# Designing an antibody Fv against a Pseudomonas Tox-REase-7 domain protein

The target was a Tox-REase-7 domain-containing protein from Pseudomonas, possibly only one domain of it.

Target sequence: MKFDGIEDINGITLIDRKTALTTFDKQIQSVQRVSAALKQNPGVKAVFEFPNQKAADRATDILVEQNIRNISVRVAP

The site comprised the helical residues Lys54, Asp57, Arg58, Thr60, Asp61, Ile62, Val64 and Glu65, with Thr22, Thr23, Asn67 and Arg69 in loops. All structures and outcomes described here were computed, not measured.

Starting Fv: VH: QVQLQQSGPELEKPGASVKISCKASGYIFTYVRMNWVKQSHGKSLEWIGLIDTESGSTSYNQKFRGKATLTVDKSSSTAYMDLLSLTSEDSAVYFCARTGQNLPDFNYWGSGTPVTVSS VL: DIELTQSPAIMSASPGEKVTMTCSASSSVDDIHWYQQKSGTSPKRWIYDTDELGSGVPGRFSGSGSGNSYSLTISSVEAEDDATYYCQQEKDGTVTFGSGTKVEIK

Here is the predicted structure of the unmutated complex.
């Protein structure tokens, strides 16, 4: 998974902009790999950005379903 | 895997109360809302209400206010529904079902708890 | 509250046939969600957000519609599609379900 940007306000935050997060197996596997990598790099955070609140809410539910707690979600129209 | 395991069948007399449990596993329990749904005679589905599993805040279908009470135990990832003052009209299968935090659809459903009220 | 009317209540189909069922709302809704329930089992999310397939749902299923008129279509039914299908909506925190369409496969 590649990242679209970096924010450096209080450490390194990797930004990845997505249209949607779905239950497609390869997409889930990619997100799980990101989560695992973040656990090995405590000074690094990751944020997934979505175009609207519905897409963000769907993504949040998938992260909850996958028991992923170290990736945050925000709306960026 | 997401699983919602409900307590077993109940046989009760009119006027009694019953408490049904729904134990969640395979996901972050406090990030979602737990809903309860009544299914009468294997057909009609009626939404009873929901509980925010983090805050404990509830919202009820007005038809079920005073009939159903929803609670959670976060430490055991278990949602509960109490049915009060049972009548034969309460005989049904009761499901727990989760939604995402601000999502309207029930993506996982519990196994169902049959409740039979007979005089 | 918004009333959902499903049609038909019961239908029969042979394997390979195309079937379509409808869900009509008493006023405009944002989306309709569909659940499949087989006899003696729990409902399962089948279609959400009007046209998104649930996890593991075969591609022969599709959903469509807007406003107050929605449908679920099976392009070529199979024996395993024998079930009851319920539509559902949420508005202002209140959830309602349709009465169901029972599909019997011969």
């Amino acid at each position: 998974m590649k990242f679209d940007g970096i924010e450096d306000i209080n450490g390194i935050t990797l930004i990845d902009r997505k249209t949607a997060l779905t239950t497609f197996d390869k997409q889930i596997q990619s997100v799980q790999r990101v989560s695992a990598a973040l656990k090995q790099n405590p000074g690094v955070k990751a944020v997934f950005e979505f175009p609207n609140q519905k897409a963000a809410d769907r993504a949040t539910d998938i992260l909850v379903e996958q028991n992923i707690r170290n990736i945050s979600v925000r709306v960026a129209p | 895997q997401v699983q919602l395991q409900q307590s077993g069948p109940e046989l009760e007399k009119p006027g009694a109360s019953v408490k049904i449990s729904c134990k969640a596993s395979g996901y972050i329990f406090t990030y979602v809302r737990m809903n309860w749904v009544k299914q009468s005679h294997g057909k009609s589905l009626e939404w009873i209400g929901l509980i925010d599993t983090e805050s404990g805040s509830t919202s009820y279908n007005q038809k079920f206010r005073g009939k159903a009470t929803l609670t959670v135990d976060k430490s055991s990832s278990t949602a509960y529904m109490d049915l009060l003052s049972l009548t034969s009209e309460d005989s049904a299968v009761y499901f727990c079902a989760r939604t995402g935090q601000n999502l309207p659809d029930f993506n996982y459903w519990g196994s169902g708890t049959p409740v039979t009220v007979s005089s | 509250d918004i009333e959902l009317t499903q049609s038909p209540a019961i239908m029969s189909a042979s394997p390979g046939e195309k079937v379509t069922m409808t869900c009509s709302a008493s006023s405009s809704v944002d989306d309709i969600h569909w659940y499949q329930q087989k006899s003696g089992t729990s409902p399962k999310r089948w279609i959400y957000d009007t046209d998104e397939l649930g996890s593991g749902v075969p591609g022969r299923f599709s959903g469509s519609g807007s406003g107050n008129s929605y449908s679920l279509t099976i392009s070529s039914v199979e024996a395993e599609d024998d079930a009851t299908y319920y539509c559902q909506q949420e508005k202002d925190g209140t959830v309602t379900f349709g009465s169901g369409t029972k599909v019997e496969i011969k």

Heavy- and light-chain residues carry the prefixes H: and L:, target residues carry none, and numbering is sequential along each chain. Initially, CDR-H1 lay against Val64 and its neighbours, CDR-H3 spanned Asp57 to Glu65, and light-chain aspartates paired with Lys54 and Arg58. Each step mutated the baseline, the best design up to that point.

## The heavy-chain loops along the helix

Step 1 combined H:asparagine 102 to lysine with L:serine 55 to glycine, and predicted binding was greatly reduced. The original residues had only grazed Asp57 and Thr23, respectively. The variant could not be placed reliably on the target, so neither mutation could be singled out.

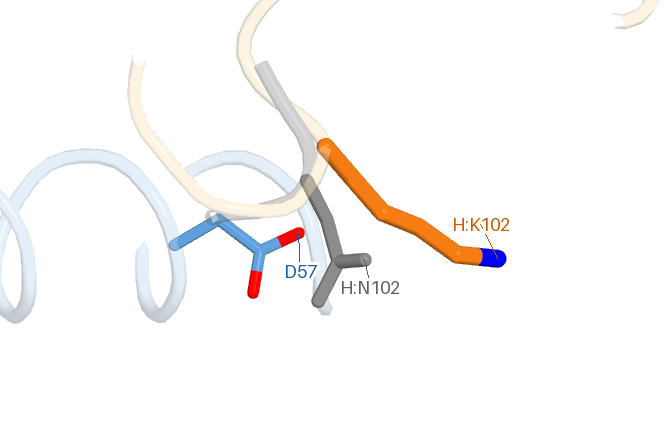
H:asparagine 102 to lysine near Asp57, overlaid on the baseline pose, with the old side chain gray, the new one orange and target residues blue. Dashes in these pictures mark polar contacts in a single prediction; a bond that most other predictions lack is treated as absent in the text.

In step 2, H:tyrosine 31 to aspartate and H:asparagine 102 to arginine together ranked far lower than the baseline. H:Tyr31 had rested on Val64, but without a dependable model of the new complex, the cause remained unclear.

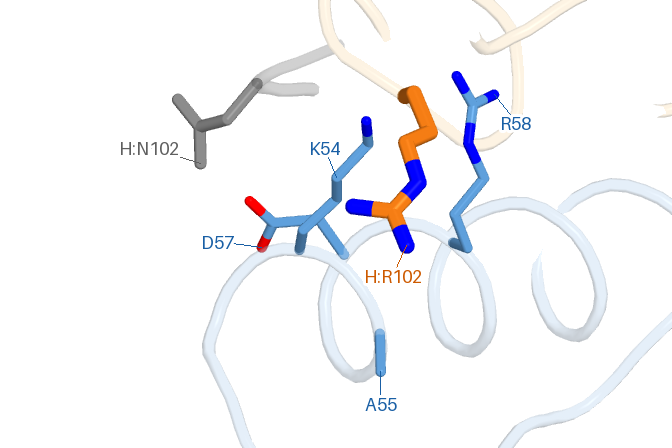
H:asparagine 102 to arginine, overlaid on the baseline pose, with Lys54, Ala55, Asp57 and Arg58.

Step 3 paired H:valine 32 to phenylalanine with H:asparagine 102 to arginine; predicted binding improved, and both were kept. Two marginal positions became substantial contacts. H:Phe32 packed against Glu65, while H:Arg102 lay along Asp57, Thr60 and Asp61, forming a salt bridge to Asp57 and a backbone hydrogen bond to Asp61. The Fv shifted: H:Tyr27 lost its packing and H:Ile28 its backbone bond to Val64, while H:Arg98 paired with Glu65 and H:Gln101 reached Asp61 and Val64. Arginine plausibly suited this acidic stretch, although the gain belonged to the pair.

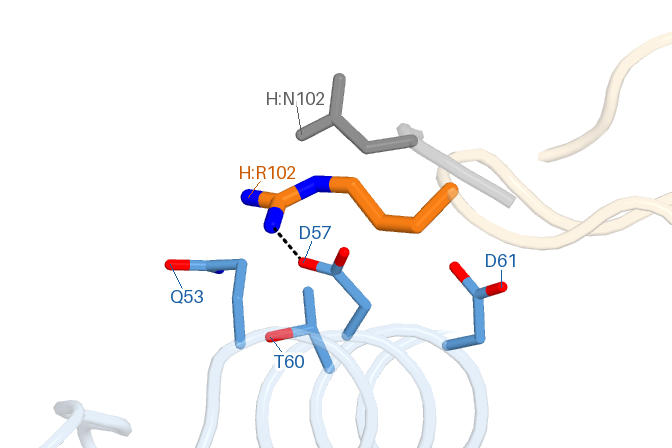
H:asparagine 102 to arginine, with Gln53, Asp57, Thr60 and Asp61.

Computed binding went down in step 4, with H:glutamine 101 to asparagine. Shorter by one methylene, the residue lost both its packing on Val64 and its backbone hydrogen bond to Asp61. H:Arg102 also let go of Thr60 and Asp61, suggesting that the glutamine helped seat the loop.

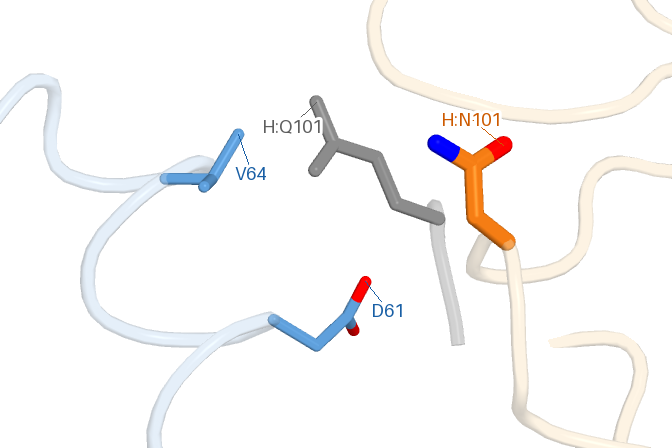
H:glutamine 101 to asparagine, with Asp61 and Val64.

Step 5 introduced H:leucine 103 to tryptophan and L:aspartate 49 to glutamate, and scored far below the baseline. The leucine had packed on Asp57 and Arg58, and the aspartate had formed a salt bridge with Arg58. No convincing complex emerged; enlarging both may have crowded that residue.

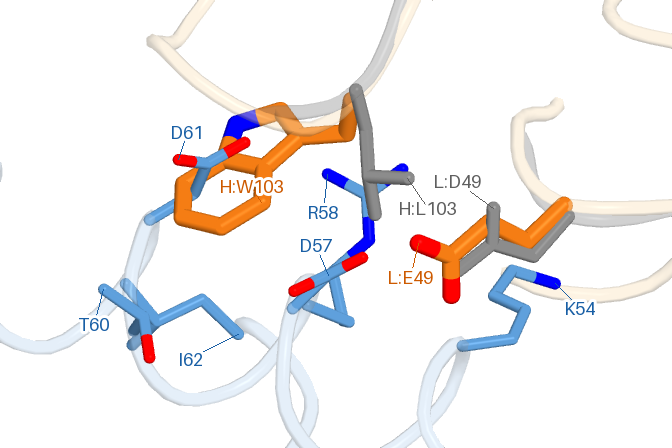
H:leucine 103 to tryptophan and L:aspartate 49 to glutamate, overlaid on the baseline pose, with Lys54, Asp57, Arg58 and Asp61.

With H:tyrosine 31 to aspartate alone, in step 6, the modelled interaction got stronger, giving a new baseline. The aspartate preserved the packing on Val64 and added a salt bridge to Arg69. This design differed from the step 2 variant only by H:Phe32, so the benefit apparently depended on that phenylalanine.

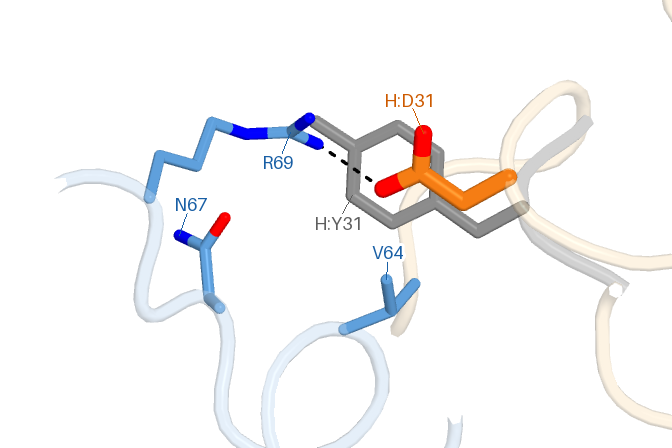
H:tyrosine 31 to aspartate, with Val64, Asn67 and Arg69.

Step 7, H:leucine 103 to histidine, sharply reduced predicted binding. Histidine retained the leucine's contacts and added a hydrogen bond to Asp61, while the H:Arg102 salt bridge moved from Asp57 to Asp61. These contacts did not explain so large a loss, though the rigid ring may have fitted poorly.

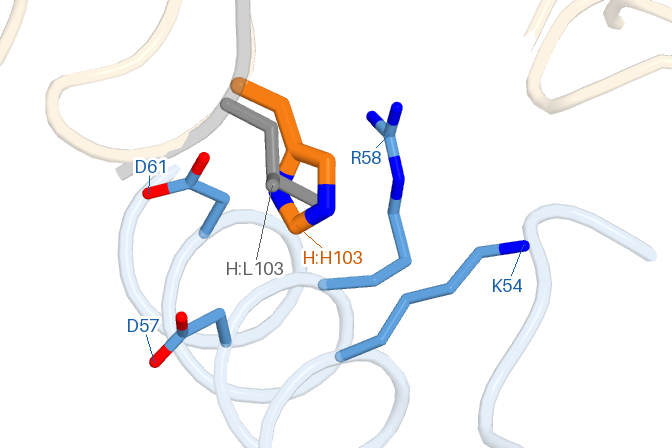
H:leucine 103 to histidine, with Lys54, Asp57, Arg58 and Asp61.

## The charged contacts of both chains

H:glycine 100 to glutamate and L:aspartate 31 to glutamate ranked far lower in step 8. The glycine had skimmed Asp61, and the aspartate had paired with Lys54. The variant's placement was uncertain, but a new carboxylate beside Asp61 and Glu65 could have brought both repulsion and crowding.

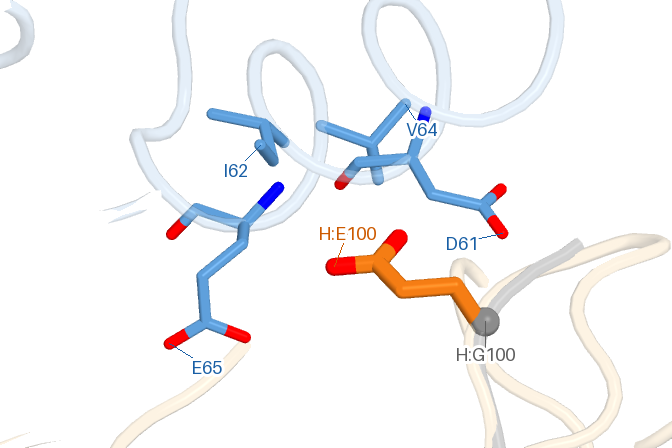
H:glycine 100 to glutamate, overlaid on the baseline pose, with Asp61, Ile62, Val64 and Glu65.

In step 9, H:arginine 98 to phenylalanine sent computed binding steeply down. The salt bridge to Glu65 vanished, and the ring found no lasting contact. As the Fv moved, H:Gln101 and H:Arg102 lost their backbone hydrogen bonds to Asp61, implying that the charge pair had anchored CDR-H3.

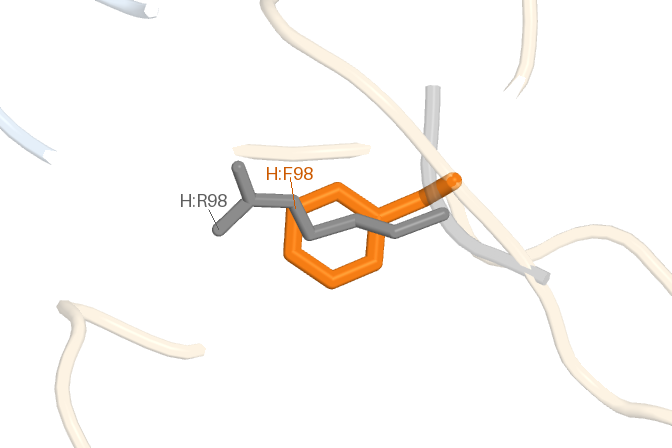
H:arginine 98 to phenylalanine, with the earlier binder overlaid on the new pose and no target residue near enough to draw.

Step 10 changed L:aspartate 31 to threonine and left predicted binding essentially unchanged, so the aspartate stayed. Threonine only brushed Lys54, where there had been a salt bridge. That pairing therefore seemed to contribute little, as is common for charges exposed to water.

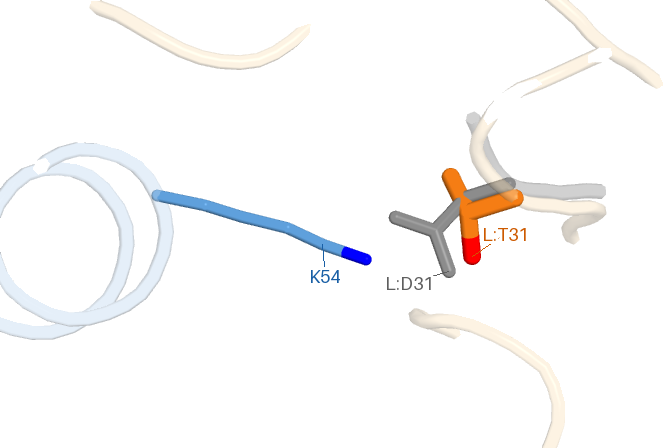
L:aspartate 31 to threonine, with Lys54.

The modelled interaction became much weaker in step 11, with H:phenylalanine 32 to glycine and H:arginine 102 to asparagine. Glycine gave up the packing on Val64 and Glu65, and asparagine kept only a slight contact with Asp57. In the altered pose, H:Asp31 lost Arg69 and H:Arg98 switched from Glu65 to Asp61. The two large side chains probably helped maintain the binding orientation, though their shares could not be separated.

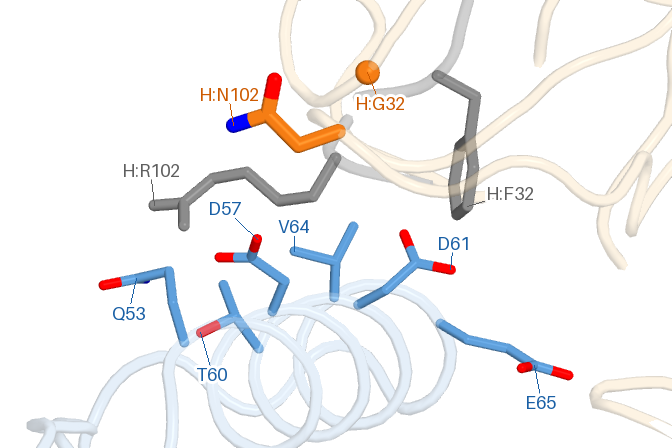
H:arginine 102 to asparagine and H:phenylalanine 32 to glycine, with Asp57, Thr60, Asp61, Val64 and Glu65.

## The surroundings of Arg58

Step 12 joined H:leucine 103 to threonine with L:glutamate 52 to isoleucine, scored above the baseline and replaced it. Threonine traded packing on Asp57 for Asp61, retained Arg58 and the backbone hydrogen bond, and added another hydrogen bond to Asp61. Histidine had made such a bond too, so threonine's compactness may have mattered more. L:Ile52 packed on Thr22 as the glutamate had, but without a charge. Either mutation could have supplied the gain.

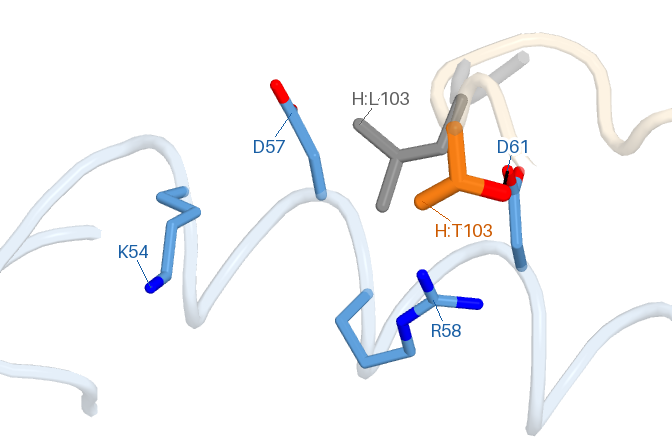
H:leucine 103 to threonine, with Lys54, Asp57, Arg58 and Asp61.

For H:glycine 100 to arginine with H:arginine 102 to histidine, in step 13, predicted binding was strongly reduced. H:Arg100 gained a salt bridge to Glu65, and H:His102 kept the arginine's contacts while adding a hydrogen bond to Asp61. However, the pose changed, costing H:Thr103 its packing and H:Asp105 its salt bridge to Arg58. Together with step 8, this suggested little room at H:100, although neither step isolated that position.

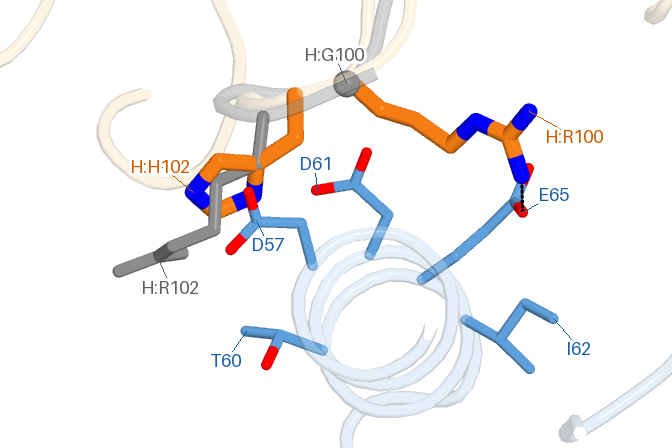
H:arginine 102 to histidine and H:glycine 100 to arginine, with Asp57, Thr60, Asp61, Ile62 and Glu65.

Step 14, L:tyrosine 48 to glutamine, ranked lower. This framework tyrosine had packed on Thr23 and Arg58 and hydrogen-bonded to Thr23, including its backbone. Glutamine scarcely reached either, presumably lacking the length and flat surface needed to bridge loop and helix.

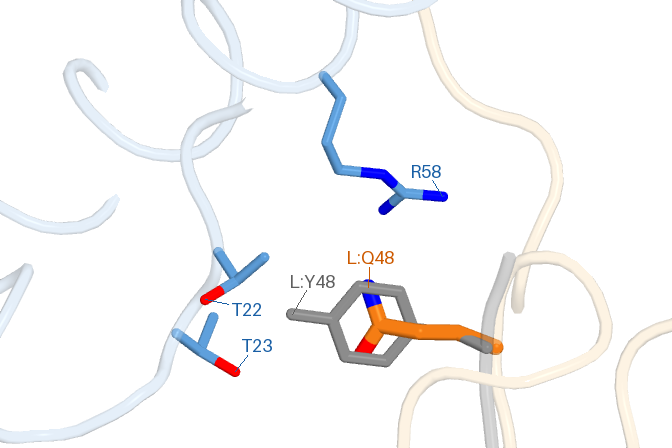
L:tyrosine 48 to glutamine, with Thr22, Thr23 and Arg58.

## The region from Val64 to Arg69

Computed binding went down markedly with H:aspartate 31 to isoleucine in step 15. Isoleucine still packed on Val64 but could not pair with Arg69. Since tyrosine had also ranked below aspartate, charge appeared more valuable here than hydrophobic surface.

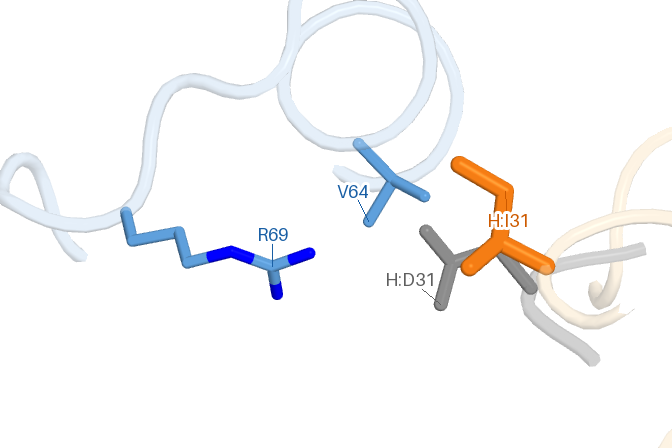
H:aspartate 31 to isoleucine, with Val64 and Arg69.

Step 16 combined H:aspartate 31 to glutamate with L:aspartate 49 to leucine and scored far below the baseline. The aspartates had formed salt bridges with Arg69 and Arg58, respectively, and the variant yielded no trustworthy pose. Leucine necessarily removed one pairing; whether the longer glutamate was tolerated remained unknown.

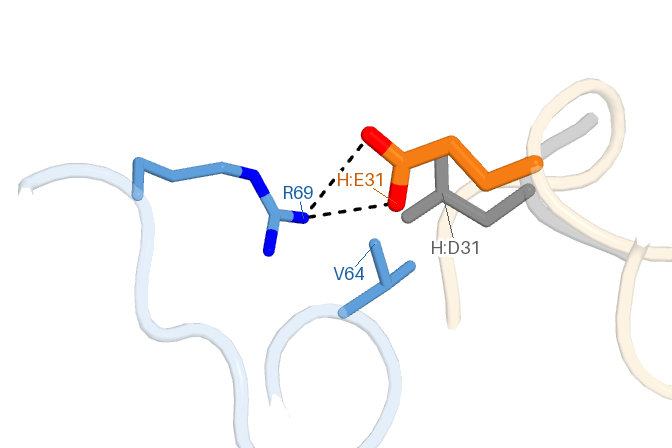
H:aspartate 31 to glutamate, overlaid on the baseline pose, with Val64 and Arg69.

In step 17, H:tyrosine 108 to arginine made the modelled interaction stronger and was retained. By then the tyrosine made only a glancing contact with Glu65. Arginine formed a salt bridge to it alongside H:Arg98, probably reinforcing that anchor.

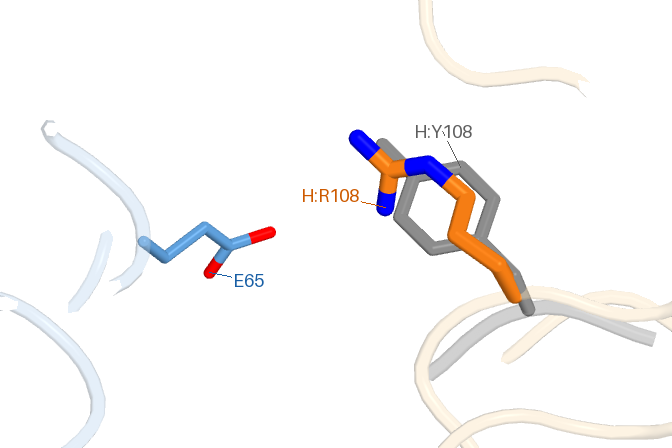
H:tyrosine 108 to arginine, with Glu65.

## The interface as a whole

The best design came from step 17, ranked far higher than the starting Fv and had a confidently predicted interface. It had acquired H:Asp31, H:Phe32, H:Arg102, H:Thr103, H:Arg108 and L:Ile52.

Final Fv: VH: QVQLQQSGPELEKPGASVKISCKASGYIFTDFRMNWVKQSHGKSLEWIGLIDTESGSTSYNQKFRGKATLTVDKSSSTAYMDLLSLTSEDSAVYFCARTGQRTPDFNRWGSGTPVTVSS VL: DIELTQSPAIMSASPGEKVTMTCSASSSVDDIHWYQQKSGTSPKRWIYDTDILGSGVPGRFSGSGSGNSYSLTISSVEAEDDATYYCQQEKDGTVTFGSGTKVEIK

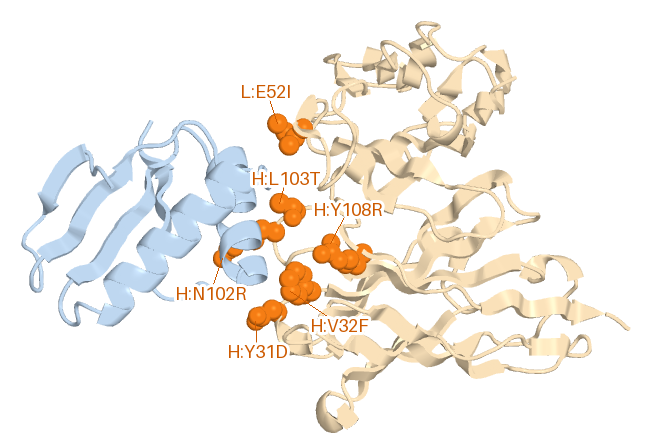
The final complex, with the target pale blue, the binder pale orange and side chains differing from the start as orange spheres.

The predictions favored arginines at H:98 and H:108 facing Glu65, with the ring of H:Phe32 packed beside them. Asp61 was held by backbone hydrogen bonds from H:101 to H:103, best supported by glutamine, arginine and a compact threonine, in that order along the loop. The target's arginines were matched by aspartates: H:Asp31 for Arg69, and H:Asp105 and L:Asp49 for Arg58. Its threonine loop was met by L:Tyr48 and L:Ile52, whereas the salt bridge to Lys54 appeared dispensable.

The predictions disfavored uncharged replacements at H:31 or H:98, shortening H:Gln101, removing the ring at L:48 and placing a ring at H:103. Less certainly, they argued against large side chains at H:100 and against altering L:Asp49. An added hydrogen bond or salt bridge was no guarantee of better predicted binding, particularly when established contacts were displaced.